Substitutions in a nanobody against a rubrerythrin family protein

Target, a Bacteroidota rubrerythrin family protein: MNNESQVKTAASPANKNTAVKPGNDTGSLRSFFIDGLKDMFWAEKAIIPGLQKLQKLSTCEQLSDAFETHEQQTQKHIARLEKVFQMLGEKAEAKKCKAMEGILKEVDEMVEATPEYSATRDAIAIIAAQKVEHYEIASYGGLVALGHTLGLSQVANMLQKTLDEEEQTDLNLTDIAESHINFEAEQETEPETAAAS

Starting nanobody, numbered sequentially along the chain: QVQLVESGGGLVQAGGSLRLSCAASGSISSIYIMGWYRQAPGKQRELVATIQSNGNTYYADSVKGRFTISRDNAKNTVYLQMNSLKPEDTAVYYCRHLERIRGGSVPYWGQGTQVTVSS

Here is the predicted structure of the unmutated complex.
């Protein structure tokens, strides 16, 4: 920490035309940005087995295909983060994301509370998956904004690609839910445990 | 104010055909799902068919192979071609459009058109 008063220098020509310099920021905001990327790196890896499970549990073919496609996209998001770390001169290190760990546990609990092979399970799986998507949308949205603020335009643009893909996945899941799943789920009868009401 | 108007219903003998249409009046900015539902007296409303903006369709098992849903996005209109009609298809048929909004969707329902299939 440098606490000394500094005489300003007059020789700072034209550096605003050289936009992004990876690894050139030592401020506290950059440290939080890097930690946020490490957090998302962990989260994206943790999401993979969750998507594989949801894909296998789905009865709607369009939904199963959507989970499979998004798993493939998530693999690309992981690779994209690795490239981002390389561009920043940072180690691609995963930092445990407590929020995503909790969300993924809740996904398991919500799905397990539904009947097997039901439209109700498909509807609940969509909602649970959308909680994962909205965590990612909020997180990548913040990181994109911080990347631009830090003058890391190329990194921010790469993160924007992931954000756009997460947003499109959320919209696609809503389309699938409302095409028929929610209506069919509403018409399903309660399991034969009515005496436990 | 948006209103959906169904047309094309009527009385038809078993084995016959009808074509339903449903047009939106008013301004709707983003319709992403259009669909047909039906309700026989004393029964719950049931899904017949839906069509997404990308062209993906869904059909209830009871109508697969007999009914075809289509849409004209420029006119915000959905169609249901009903072939090989059976007395069990007798119902009031409702169209529904879903408008996409931030954070959700807005459903619009038509007032219904009667389809009666005589044996």

All structures and changes in binding described here are predicted, not measured.

1. The Leu98→Ile/Arg100→Gln mutant is predicted to bind far less strongly than the starting design. In the binder's CDR3, Leu98 originally rests against target Glu178, while Arg100 lies along target Leu171 and forms a salt bridge with target Asp175. The mutant cannot be placed reliably. Losing the charge pair is a plausible cause, though the altered branching at 98 may also matter.

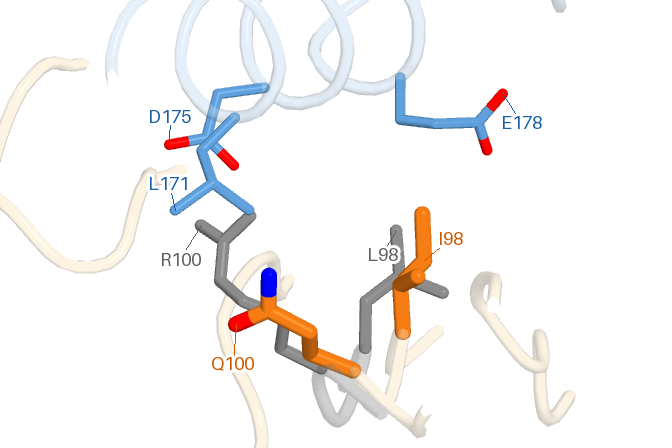
Arg100→Gln and Leu98→Ile beside target Leu171, Asp175 and Glu178, with old side chains gray, new ones orange and target residues blue. These views use one predicted model apiece and draw its polar contacts as dashes; the text goes by what most predictions agree on, which may be fewer bonds.

2. The affinity of Tyr32→Gly/Tyr58→Ser is estimated to be far below that of the starting design. Binder Tyr32, in CDR1, covers target Asp175; binder Tyr58, in CDR2, meets the target's loop residue His180 and hydrogen-bonds to its Glu184. No dependable binding geometry emerges, perhaps because removing both rings sacrifices too much contact surface.

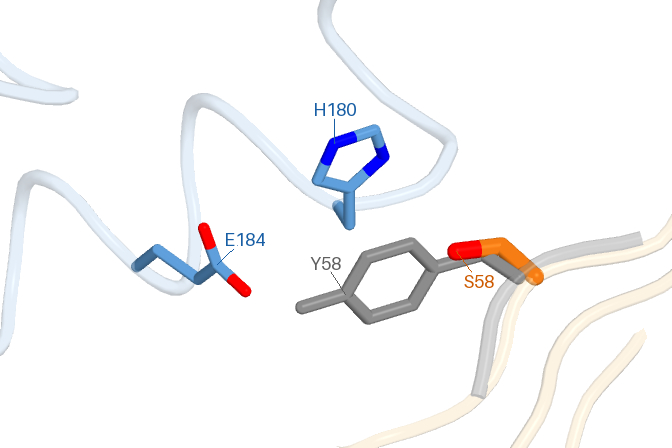
Tyr58→Ser near target His180 and Glu184, with the mutant laid onto the earlier design's pose.

3. I read Tyr32→Ser/Tyr58→Trp as a predicted gain for binding. The binder's Trp58 sets a broader ring against target His180 and Glu184, giving up tyrosine's hydrogen bond, while its Ser32 only grazes target Asp175. Elsewhere, binder Asn56 now meets target Gln62, and binder Ser105 hydrogen-bonds to target Glu178. Both substitutions are carried forward.

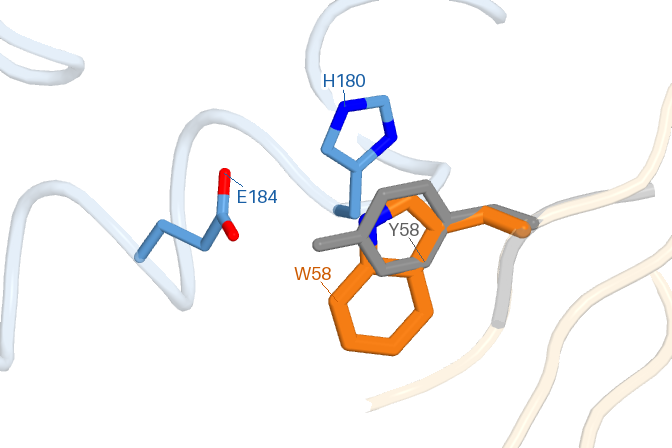
Tyr58→Trp beside target His180 and Glu184.

4. The model suggests that Ser32→Tyr leaves affinity lower than in the best design so far. The restored ring covers target Asp175 again, but binder Ser105 loses its hydrogen bond to target Glu178. This single reversal favors serine at 32, possibly because the bulkier ring hinders CDR3 from settling against the target's helix.

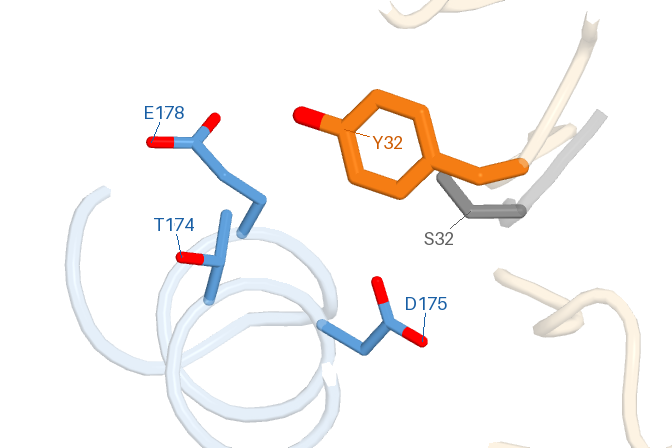
Ser32→Tyr near target Thr174, Asp175 and Glu178.

5. Evaluated next is Asn56→Ser/Trp58→Tyr, which is expected to bind about as strongly as the best design so far. In CDR2, the shorter Ser56 scarcely reaches target Gln62, while Tyr58 keeps target His180 and regains the hydrogen bond to target Glu184. Binder Arg96 gains a salt bridge with target Glu178, but binder Ile33 and Ser105 lose their contacts with target Ser179 and Glu178, respectively. These changes may cancel out, and neither substitution is kept.

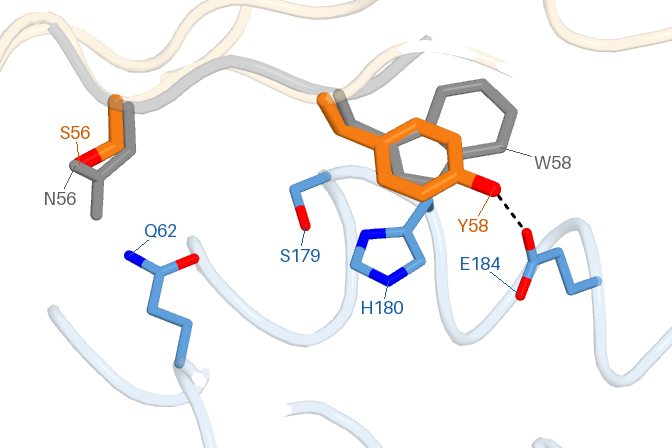
Trp58→Tyr and Asn56→Ser near target Gln62, Ser179, His180 and Glu184.

6. In the Asn56→His/Ile101→Gln mutant, predicted recognition of the target improves over the best design so far. Binder His56 preserves asparagine's contact with target Gln62 and adds a hydrogen bond, as suits a polar ring facing an amide. CDR3 position 101 makes no lasting target contact with either side chain. Histidine is thus the likelier contributor, although it is not tested alone. Both substitutions are kept.

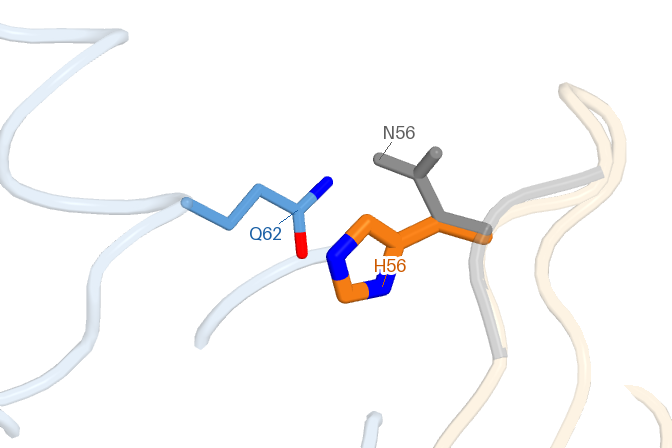
Asn56→His beside target Gln62.

7. Asn54→Leu/Arg100→Lys is predicted to bind far less strongly than the best design so far, and is dropped. In CDR2, Leu54 loses asparagine's faint contact with target Gln62. Binder Lys100 retains both the contact with target Leu171 and the salt bridge to target Asp175, while binder Ser105 loses its bond to target Glu178. These modest changes do not readily explain so large a decline.

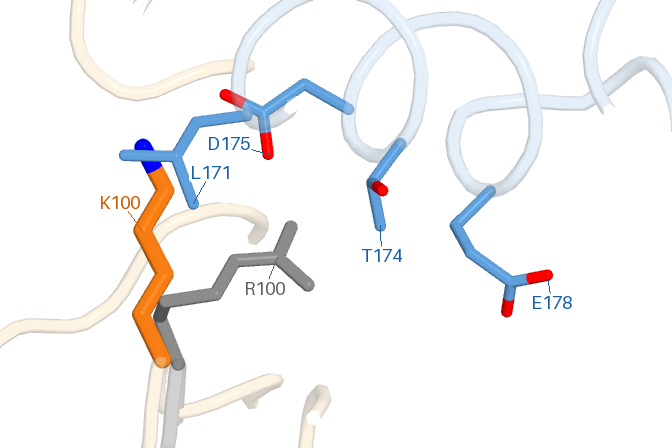
Arg100→Lys near target Leu171, Thr174, Asp175 and Glu178.

8. The estimated affinity of Ile33→Phe/Leu98→Gly is much lower than that of the best design so far. In CDR1, Ile33 spans target Asp175, Glu178 and Ser179, whereas Phe33 reaches only the last two. Binder Gly98 has no side chain to lay against target Glu178. New hydrogen bonds, from binder Trp58 to target Glu184 and a backbone bond between binder Ser105 and target Glu178, apparently cannot make up for the poorer fit.

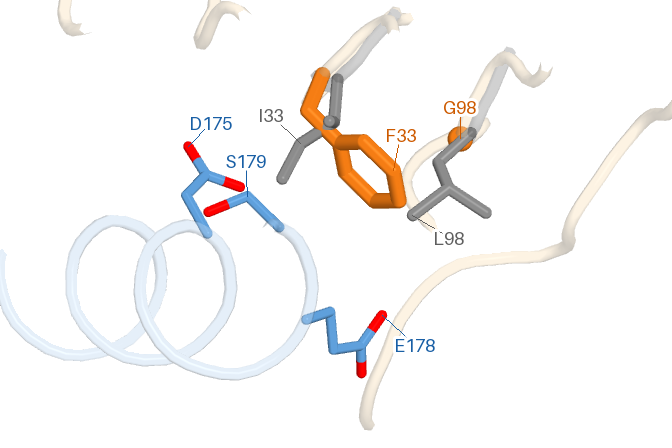
Ile33→Phe and Leu98→Gly near target Asp175, Glu178 and Ser179.

9. Trp58→Tyr/Ser105→Tyr amounts to a predicted loss for binding against the best design so far. Binder Tyr58 keeps target His180 and Glu184, hydrogen-bonding to the latter. In CDR3, Tyr105 trades serine's bond to target Glu178 for one to target Asp175 and leans against target Thr174 and Glu178. Binder Ile33 loses target Ser179, but the otherwise richer contacts leave the decline unexplained.

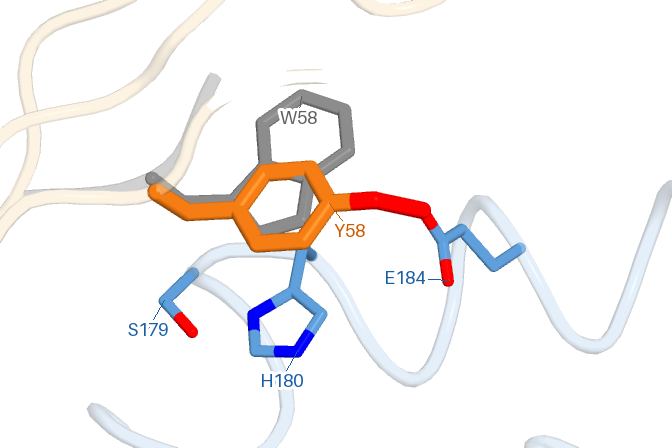
Trp58→Tyr near target Ser179, His180 and Glu184.

10. The model puts affinity after Gln52→Lys/Arg100→Asn far below that of the best design so far. In CDR2, Gln52 had hydrogen-bonded to target Gln62 and touched target Asp175 and Ser179. Lysine cannot accept hydrogen bonds as glutamine can, and the short, neutral Asn100 cannot reproduce arginine's salt bridge to target Asp175. Either could explain why no convincing complex is found.

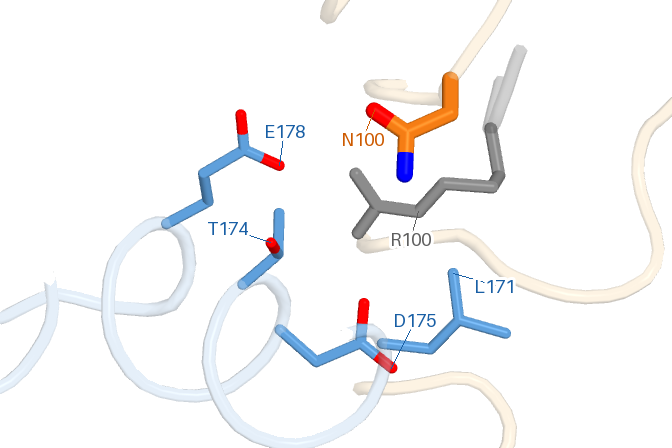
Arg100→Asn near target Leu171, Thr174, Asp175 and Glu178, with the mutant laid onto the earlier design's pose.

11. Evaluated next, Ser32→Asp/Arg96→Thr is computed to bind much more weakly than the best design so far. Binder Asp32 puts a negative charge close to target Asp175, and Thr96, in CDR3, loses arginine's marginal contact with target Glu178. Repulsion is a likely cause, perhaps compounded by removing a positive charge near this acidic helix.

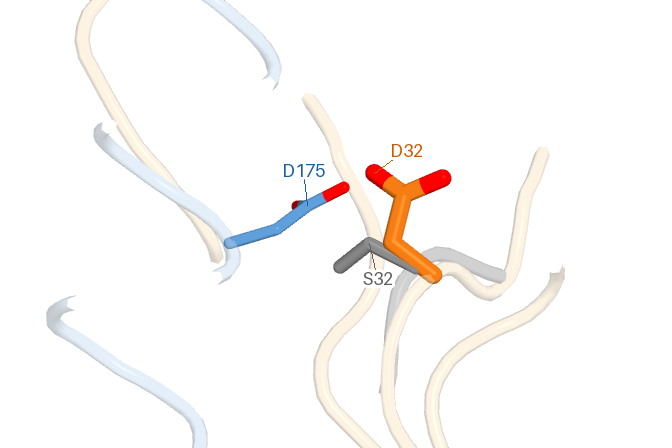
Ser32→Asp beside target Asp175.

12. With Arg100→Lys/Ser105→Arg, modelled recognition is poorer than in the best design so far. Binder Lys100 still touches target Leu171 but has no salt bridge to target Asp175. Binder Arg105 takes over that pairing and meets target Thr174, abandoning serine's bond to target Glu178; binder Ile33 also loses target Ser179. Relocating the salt bridge seems an inadequate replacement for the original arrangement.

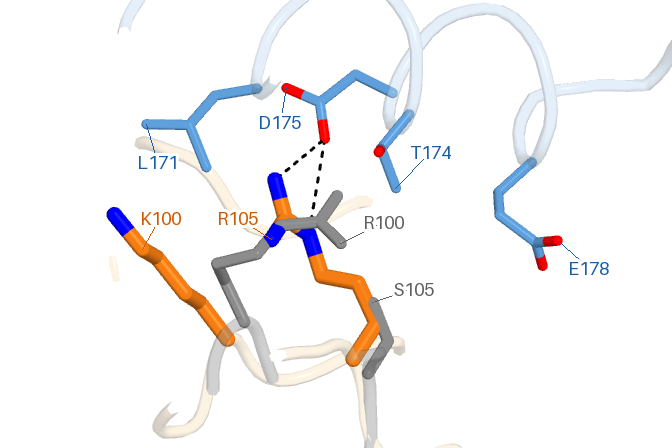
Arg100→Lys and Ser105→Arg near target Leu171, Thr174, Asp175 and Glu178.

13. The Ser105→Met mutant is predicted to bind more strongly than the best design so far, and is carried forward. The binder's methionine gives up the hydrogen bond to target Glu178 and lies against target Thr174 and Asp175, while binder Ser32 gains a hydrogen bond to Asp175. Tyrosine and arginine also reached Thr174, in paired substitutions, but both made polar bonds to Asp175. A flexible, nonpolar chain may cover this patch while leaving that carboxylate to other partners.

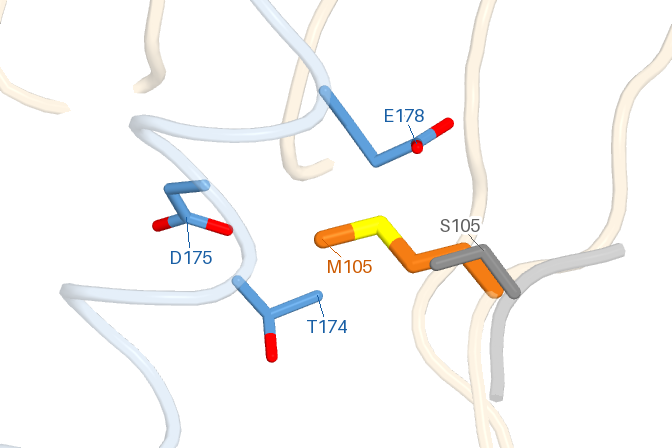
Ser105→Met near target Thr174, Asp175 and Glu178.

14. For Gln52→Thr/Arg100→Trp, estimated affinity falls far below that of the best design so far, and the mutant's placement is uncertain. Binder Thr52 may be too short to reproduce glutamine's contacts with target Gln62 and Ser179. Binder Trp100 offers nonpolar surface for target Leu171 but no charge for target Asp175. The two effects cannot be separated.

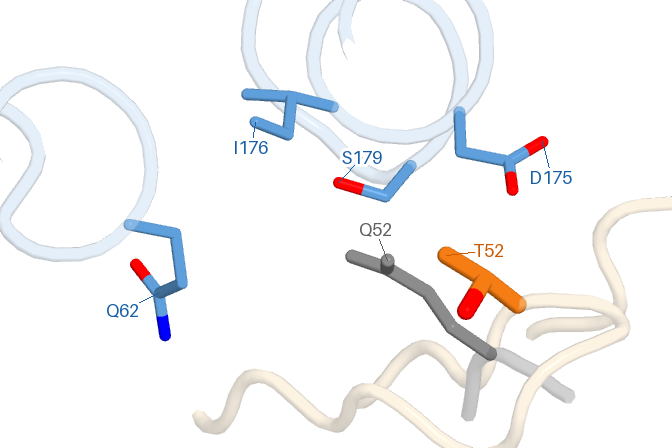
Gln52→Thr near target Gln62, Asp175, Ile176 and Ser179.

15. I read Ser32→Gly/His56→Arg as a large predicted loss for binding against the best design so far. Binder Arg56 touches and hydrogen-bonds to target Gln62, as histidine did. Binder Gly32 loses the hydrogen bond to target Asp175, and neighboring Ile33 loses target Ser179. Glycine may loosen CDR1, although it is never tested alone.

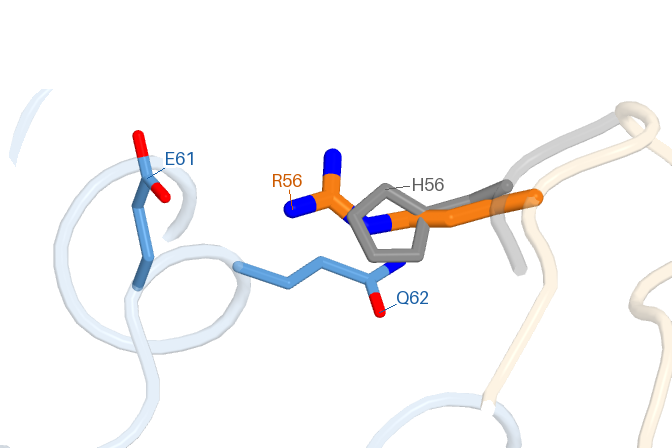
His56→Arg near target Glu61 and Gln62.

The best design overall is mutant 13, carrying Tyr32→Ser/Asn56→His/Tyr58→Trp/Ile101→Gln/Ser105→Met. It is predicted to bind far better than the starting design, with moderate confidence in the modelled interface.

Final sequence: QVQLVESGGGLVQAGGSLRLSCAASGSISSISIMGWYRQAPGKQRELVATIQSNGHTWYADSVKGRFTISRDNAKNTVYLQMNSLKPEDTAVYYCRHLERQRGGMVPYWGQGTQVTVSS

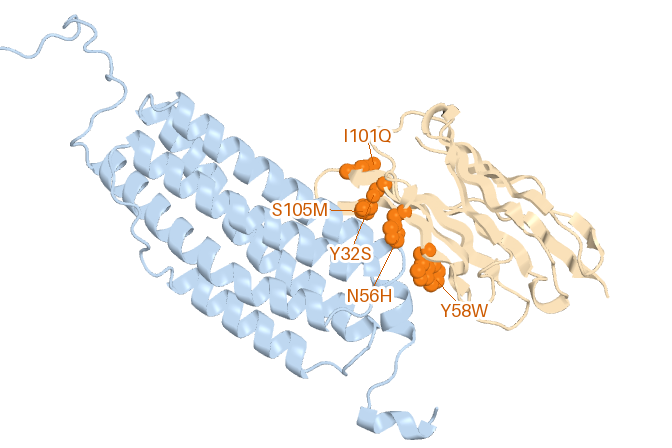
The final complex, with the target pale blue, the binder pale orange and side chains that differ from the start shown as orange spheres.

The predictions favor a binder that surrounds the target's acidic helix with complementary side chains. Around target Asp175, these are a small hydroxyl at binder position 32, a flexible nonpolar methionine at 105, and arginine at 100, which also covers target Leu171. Binder Ile33 and Leu98 supply aliphatic contact with target Glu178. Target Gln62 suits hydrogen-bonding partners such as binder Gln52 and His56, while target His180 and Glu184 suit an aromatic ring at binder position 58, with no clear preference between tryptophan and tyrosine. Binder Thr50 bonds to the backbone of target Ser179, and framework Tyr37 and Leu47 cover target Phe183, though these three are never varied.

The predictions disfavor tyrosine at binder position 32. On the weaker evidence of paired substitutions, they also argue against an acid at 32, glycine at 32 or 98, and replacing Gln52 or Arg100, even with lysine.